# Editing a nanobody against an EscG/YscG/SsaH family co-chaperone

The target is an EscG/YscG/SsaH family type III secretion system needle protein co-chaperone from Pseudomonadota.

Target sequence: MSPPSFPRLIVELSFAAVSQRLRPEVKEILAALPDWIDDPQQLARCEAMLLYSLGRYRAAAKRLAKLSADDCVQLRGLVLMKTQQMPNSLTPPESCS

Starting nanobody, numbered sequentially along the chain: QVQLVESGGGLVQAGGSLRLSCAASGAFRSLDIVTWFRQAPGKEREFVAAVSVSDGSATYLPSVKGRFTISRDNAKNTVYLQMSSLKPEDTAVYYCGGLDLSDDDDDGVQDYWGQGTQVTVSS

This is the structural model for those sequences.
Amino acid sequence: MSPPSFPRLIVELSFAAVSQRLRPEVKEILAALPDWIDDPQQLARCEAMLLYSLGRYRAAAKRLAKLSADDCVQLRGLVLMKTQQMPNSLTPPESCS
Amino acid sequence: QVQLVESGGGLVQAGGSLRLSCAASGAFRSLDIVTWFRQAPGKEREFVAAVSVSDGSATYLPSVKGRFTISRDNAKNTVYLQMSSLKPEDTAVYYCGGLDLSDDDDDGVQDYWGQGTQVTVSS
């Protein structure tokens, strides 16, 4: 018997909620996660997934940085892809000085 | 501000090796993560590998794990992607990007990027 864990259930419901324009509700869940999840690694995984669902990719990367590099590889790749606006070879910035 | 310049691309036969460099100018040490991406003609960009500037830990796309090694040399402000056992499907323009995690809420925006270096693997 392996029913979905509470953190997994929260993540799945949050992704569905964001797709239904319930972003404020997902933000409330995100804020409550530290009260519901005791394991620091599981907390970081759930926070990263919810932040990704909200489009907060830099914040998701910060949570993933707390985890081993071999943890959440697929999400990590997606998050890093979203933080990058590649390629800019046709119109690179000329100068900032 | 940090500018990144990719180099080391070229034409190589299948099974061969190539080392790409991502050289940073400016505040390299302000970056937390340096990432290699690639884009083949007519395809979406894909993540290849990332390295933590502070501790050197690395993450790889599963299809390149074991063949590619990402590393950094903080003394030279450079990140390397050592590619071995190259296959024609590795043919792409390779880009490096840098991410500074000091600010938490500007989502979806690359902090720093390069112009790319072409890698072509012939059979």

All structures and outcomes here were predicted by a structural model, and none has been checked by experiment.

## Step 1: Positions 33 and 50

The edits were I to L at position 33 (CDR1) and A to L at position 50 (CDR2). I33 packed against target L80, which A50 only grazed. Predicted affinity fell, and the starting design remained the baseline. The model could not place the variant reliably. Crowding around target L80 was a possible cause, from either edit.

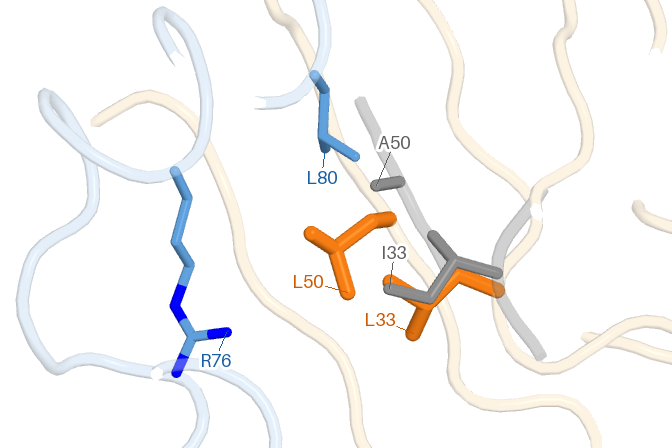
I33L and A50L near target R76 and L80, with old side chains gray, new ones orange and target residues blue. These views use one predicted model apiece and draw its polar contacts as dashes; the text goes by what most predictions agree on, which may be fewer bonds.

## Step 2: Position 103

This step changed D to G at position 103 in CDR3, where the aspartate had only brushed target R58 and K62. By the model, the variant was more likely to bind, and it became the baseline.

G103 made little contact itself, but its neighbors shifted. The backbone hydrogen bonds from binder D106 and V109 to target R58 gave way to one from D104. Binder D105 now lay against target A59 and formed a salt bridge with target K62. Glycine's flexibility probably let the acidic loop settle better on this basic patch.

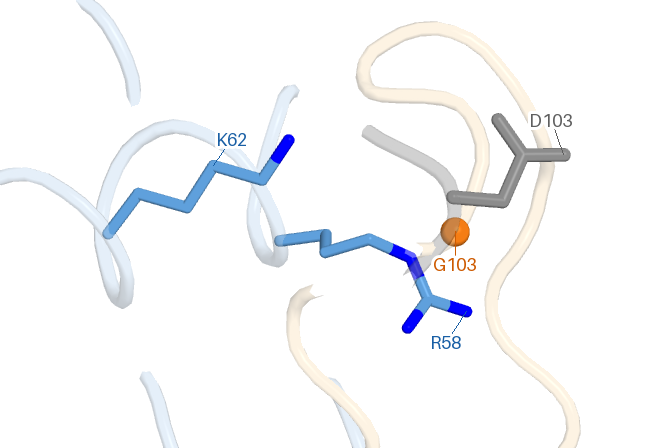
D103G beside target R58 and K62.

## Step 3: Positions 59 and 99

T to K at position 59 (CDR2) came with L to I at position 99 (CDR3). T59 hydrogen-bonded to the backbone of target A69 and rested on target V73 and R76, while L99 packed against target T83.

Predicted affinity fell sharply, and the baseline stood. No dependable pose emerged. A long, positive lysine may have been unwelcome beside target R76, or isoleucine's branching may have spoiled the fit at T83.

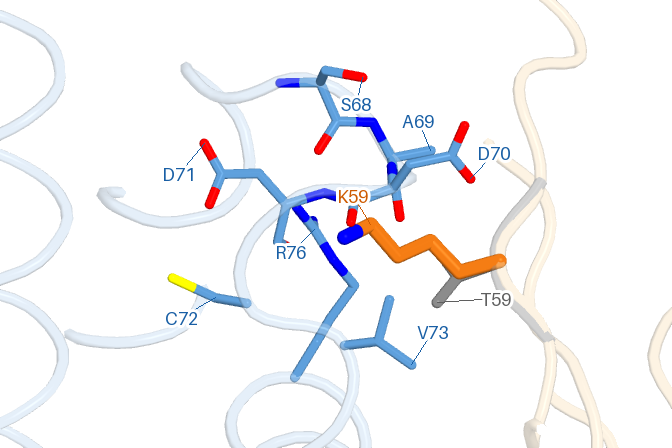
T59K, overlaid on the baseline pose, near target A69, V73 and R76.

## Step 4: Positions 33 and 99

Here the edits were I to V at position 33 and L to V at position 99, shortening the side chains that met target L80 and T83, respectively. The model rated the variant far less likely to bind, so neither edit was kept. Both valines retained those partners, leaving the drop unexplained by the contacts, though smaller side chains may have buried less hydrophobic surface.

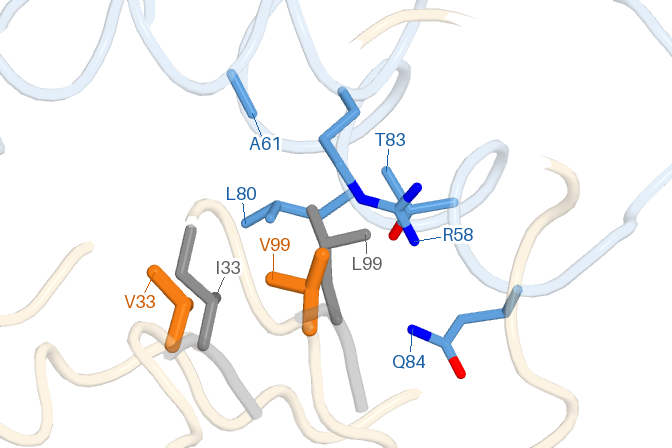
I33V and L99V with target L80 and T83.

## Step 5: Position 99

L to S at position 99 was tried alone, replacing the leucine that lay against target T83. The result was a large fall in predicted affinity, and the leucine stayed.

S99 hydrogen-bonded to target T83 and Q84, and binder L101 gained packing against target R58. However, binder F47 lost contact with target M81, as did binder W113 with target P87. The new hydrogen bonds apparently could not replace leucine's hydrophobic bulk.

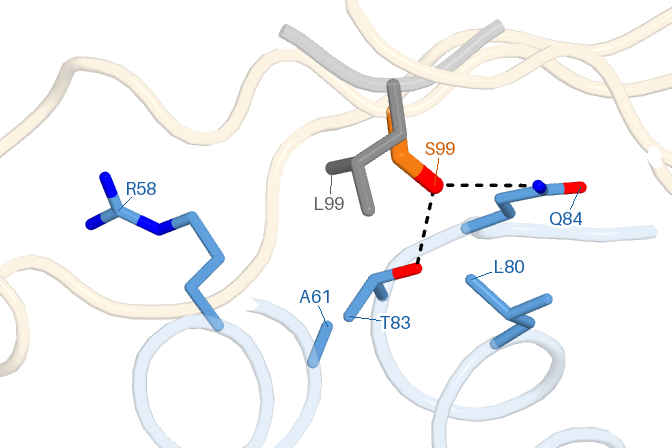
L99S near target R58, T83 and Q84.

## Step 6: Positions 33 and 98

This step paired I to F at position 33 with G to N at position 98 (CDR3). I33 sat against target L80, and the backbone of G98 hydrogen-bonded to target Q84. The variant was less likely to bind, by the model, and was dropped.

N98 preserved the backbone bond, but F33 only skimmed target A65 and L80, and the salt bridge from binder K65 to target D70 disappeared. The ring may have fitted poorly, although neither edit was isolated.

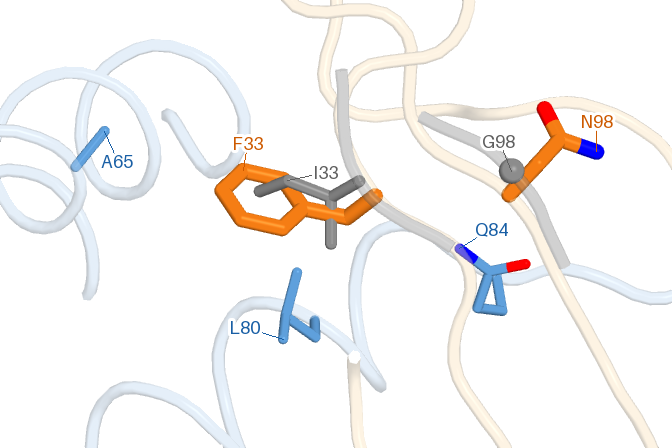
I33F and G98N with target A65, L80 and Q84.

## Step 7: Positions 99 and 101

The edits were L to F at position 99 and L to V at position 101. L99 contacted target T83. L101 packed against target A61 and K62, with its backbone hydrogen-bonded to K62.

Predicted affinity fell steeply, leaving the baseline in place. The model found no convincing arrangement. Phenylalanine may have been too bulky, or valine too short to reach the target helix.

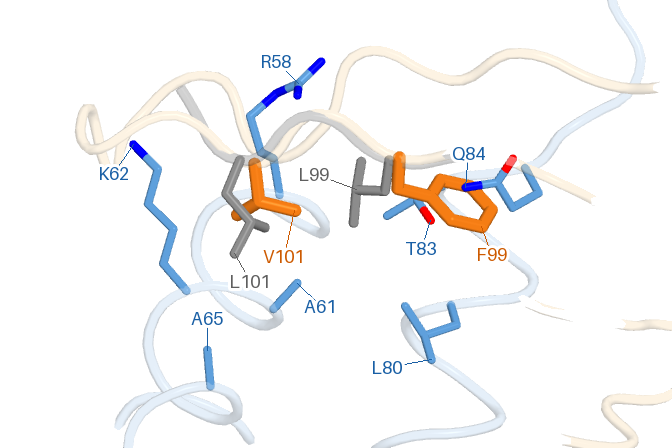
L99F and L101V, overlaid on the baseline pose, near target A61, K62 and T83.

## Step 8: Positions 98 and 109

G to T at position 98 accompanied V to H at position 109 (CDR3). The G98 backbone bonded to target Q84, and V109 lay against target R58 and T83. Predicted affinity stayed about level, and the baseline was retained.

T98 kept the backbone bond. H109 packed against and hydrogen-bonded to target R58 but lost T83, while binder W113 lost target P87. Gains and losses may have canceled.

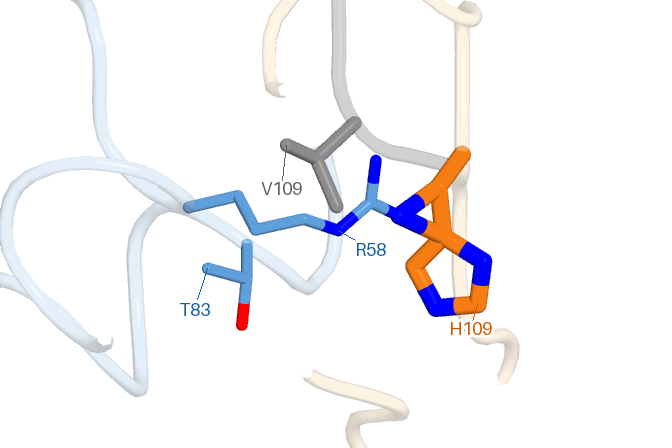
V109H beside target R58 and T83.

## Step 9: Positions 50 and 99

A to F at position 50 was combined with L to Y at position 99. The alanine grazed target L80, and the leucine rested on target T83. By the model, binding became much less likely, and both edits were discarded. The pose was uncertain, but either aromatic ring could have crowded this face of the target helix.

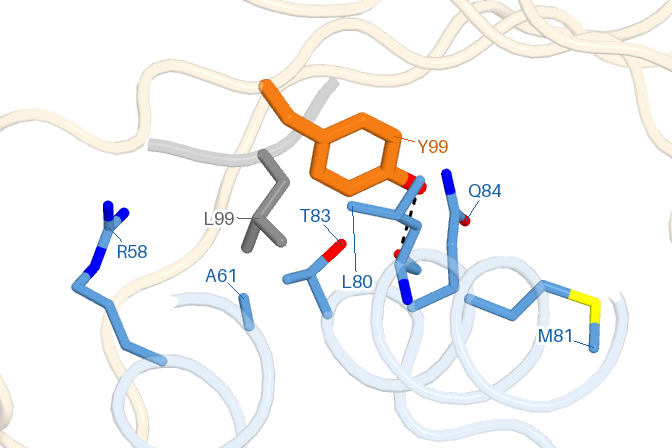
L99Y near target L80, T83 and Q84.

## Step 10: Positions 97 and 107

Both edits were in CDR3: G to L at position 97 and D to A at position 107. G97 lightly touched target Q84, and D107 had no consistent partner in the baseline.

Predicted affinity took a large fall, so nothing carried forward. There was no reliable pose to inspect. A leucine at the loop's base, where glycine had needed almost no room, seemed the likelier cause.

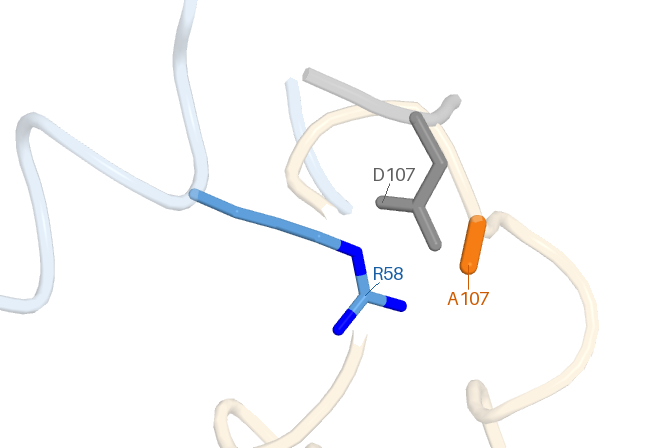
D107A near target R58.

## Step 11: Positions 58 and 99

This step made A to F at position 58 (CDR2) and L to Q at position 99. Binder A58 brushed target A69 and D70, while L99 met target T83. The model judged the variant far less likely to bind, and the baseline held. Its placement was unresolved. Polar glutamine may have repeated serine's problem, though the added ring could also have interfered.

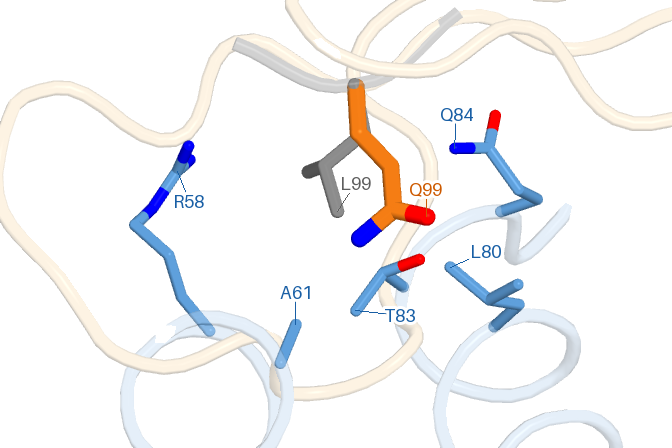
L99Q, overlaid on the baseline pose, near target T83 and Q84.

## Step 12: Positions 50 and 59

The edits were A to P at position 50 and T to I at position 59. A50 was in marginal contact with target L80. T59 bonded to the target A69 backbone and packed against target V73 and R76.

A steep fall in predicted affinity ruled the pair out. The model gave no trustworthy pose. Proline may have disturbed the nanobody's strand, and isoleucine lacked threonine's hydrogen-bonding hydroxyl.

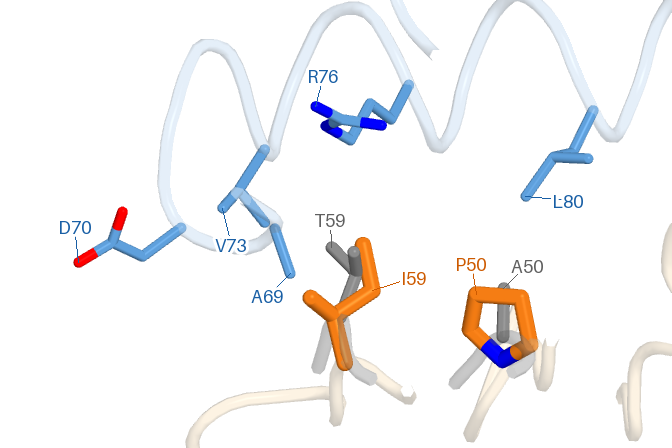
A50P and T59I with target A69, V73, R76 and L80.

## Step 13: Positions 58 and 106

A to H at position 58 came with D to Y at position 106 (CDR3). Binder A58 grazed target A69 and D70, and D106 had no lasting target contact. The variant was much less likely to bind, according to the model, and was set aside. No clear pose was available to explain why, although both variants with a ring at binder position 58 had now fared badly.

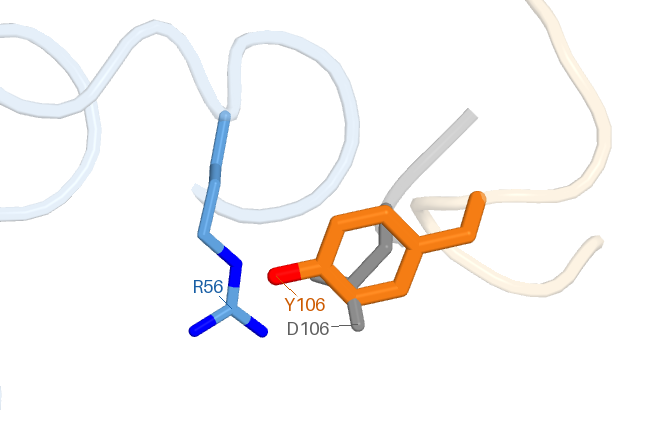
D106Y, overlaid on the baseline pose, near target R56.

## Step 14: Positions 107 and 111

D to S at position 107 and D to N at position 111 each removed a negative charge from CDR3. D107 had no regular partner, whereas D111 formed a salt bridge with target R58. Predicted affinity rose, and both edits entered the baseline.

S107 only brushed target R58. N111 gave up the salt bridge and lightly touched target T83, Q84 and Q85. These contacts did not explain the gain, but reduced repulsion within the aspartate-rich loop might have contributed.

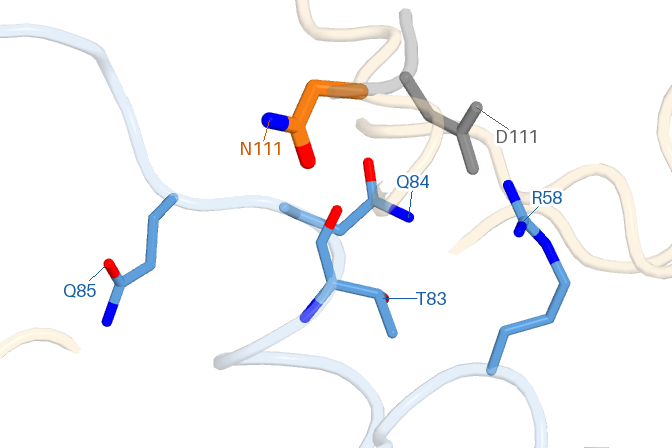
D111N with target R58, T83, Q84 and Q85.

## Step 15: Positions 102 and 111

The edits were S to K at position 102 (CDR3) and N to G at position 111. S102 skimmed target R58, and N111 skimmed target T83 through Q85. By the model, the variant was about as likely to bind as the baseline, which stayed.

K102 found no stable partner, while G111 made a backbone-to-backbone hydrogen bond with target T83. Either both edits mattered little or their effects offset each other.

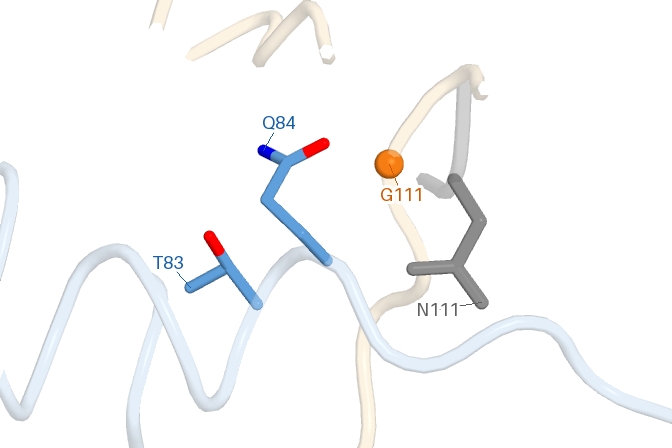
N111G beside target T83 and Q84, with the old binder overlaid on the new pose.

## Step 16: Positions 108 and 109

G to P at position 108 was paired with V to Y at position 109. The G108 backbone hydrogen-bonded to target R58, while V109 by now only grazed target R58 and T83. The model found this variant more likely to bind, making it the baseline.

P108 lost that bond, but Y109 packed against target Y57, R58 and T83. Binder D105 traded its salt bridge with target K62 for packing against target R56 and hydrogen bonds to the backbone of target R58 and A59. Tyrosine probably covered more surface and proline may have stiffened the loop, but their contributions were not separated.

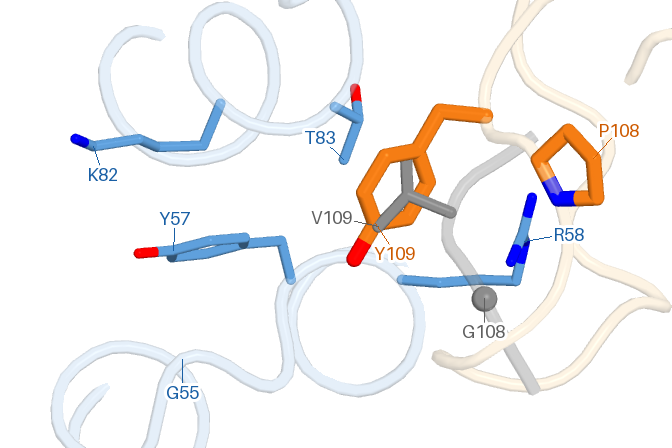
G108P and V109Y with target Y57, R58 and T83.

## Step 17: Positions 98 and 100

G to T at position 98 returned, with D to G at position 100. Both old residues made backbone hydrogen bonds, G98 to target Q84 and D100 to target R58.

Predicted affinity fell heavily, and the baseline was unchanged. The model could not settle on a pose. T98 had been tolerated in step 8, albeit in a different background, so the likelier cause was G100, which may have loosened the loop beside target R58.

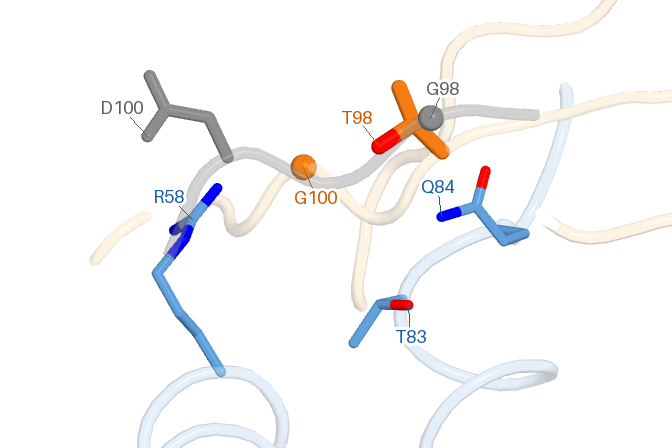
G98T and D100G, overlaid on the baseline pose, near target R58, T83 and Q84.

## The best design

The design from step 16 was the best overall, carrying D103G, D107S, G108P, V109Y and D111N, all in CDR3. By the model, it was far more likely to bind than the starting nanobody, with moderate confidence in the interface.

Final sequence: QVQLVESGGGLVQAGGSLRLSCAASGAFRSLDIVTWFRQAPGKEREFVAAVSVSDGSATYLPSVKGRFTISRDNAKNTVYLQMSSLKPEDTAVYYCGGLDLSGDDDSPYQNYWGQGTQVTVSS

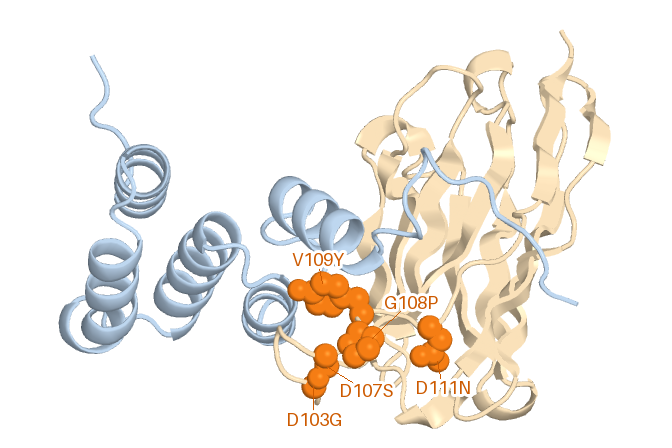
The final complex, with the target pale blue, the binder pale orange and side chains that differ from the start shown as orange spheres.

## What this target wants from a binder

The predictions favored hydrophobic cover for the target helix from G77 to Q84, supplied by binder I33, F37, F47 and L99. Leucine looked especially important at position 99: every variant replacing it did far worse, although only serine was tested alone. On either side, the best design kept binder T59, with its hydroxyl near target A69, and L101 against target A61 and K62.

At the basic patch around target R56 and R58, the model favored a well-shaped CDR3 over maximal negative charge. The backbones of binder D100, D104 and S107 hydrogen-bonded to target R58, and D105 formed a salt bridge with target R56. Glycine at binder position 103 helped on its own. Neutral residues at 107 and 111 helped as a pair, as did proline at 108 with tyrosine at 109.

The predictions argued against bulky residues at binder positions 50, 58 and 97, glycine at 100, and replacing I33, T59 or L101, with the caution that each of these was tested only alongside another edit.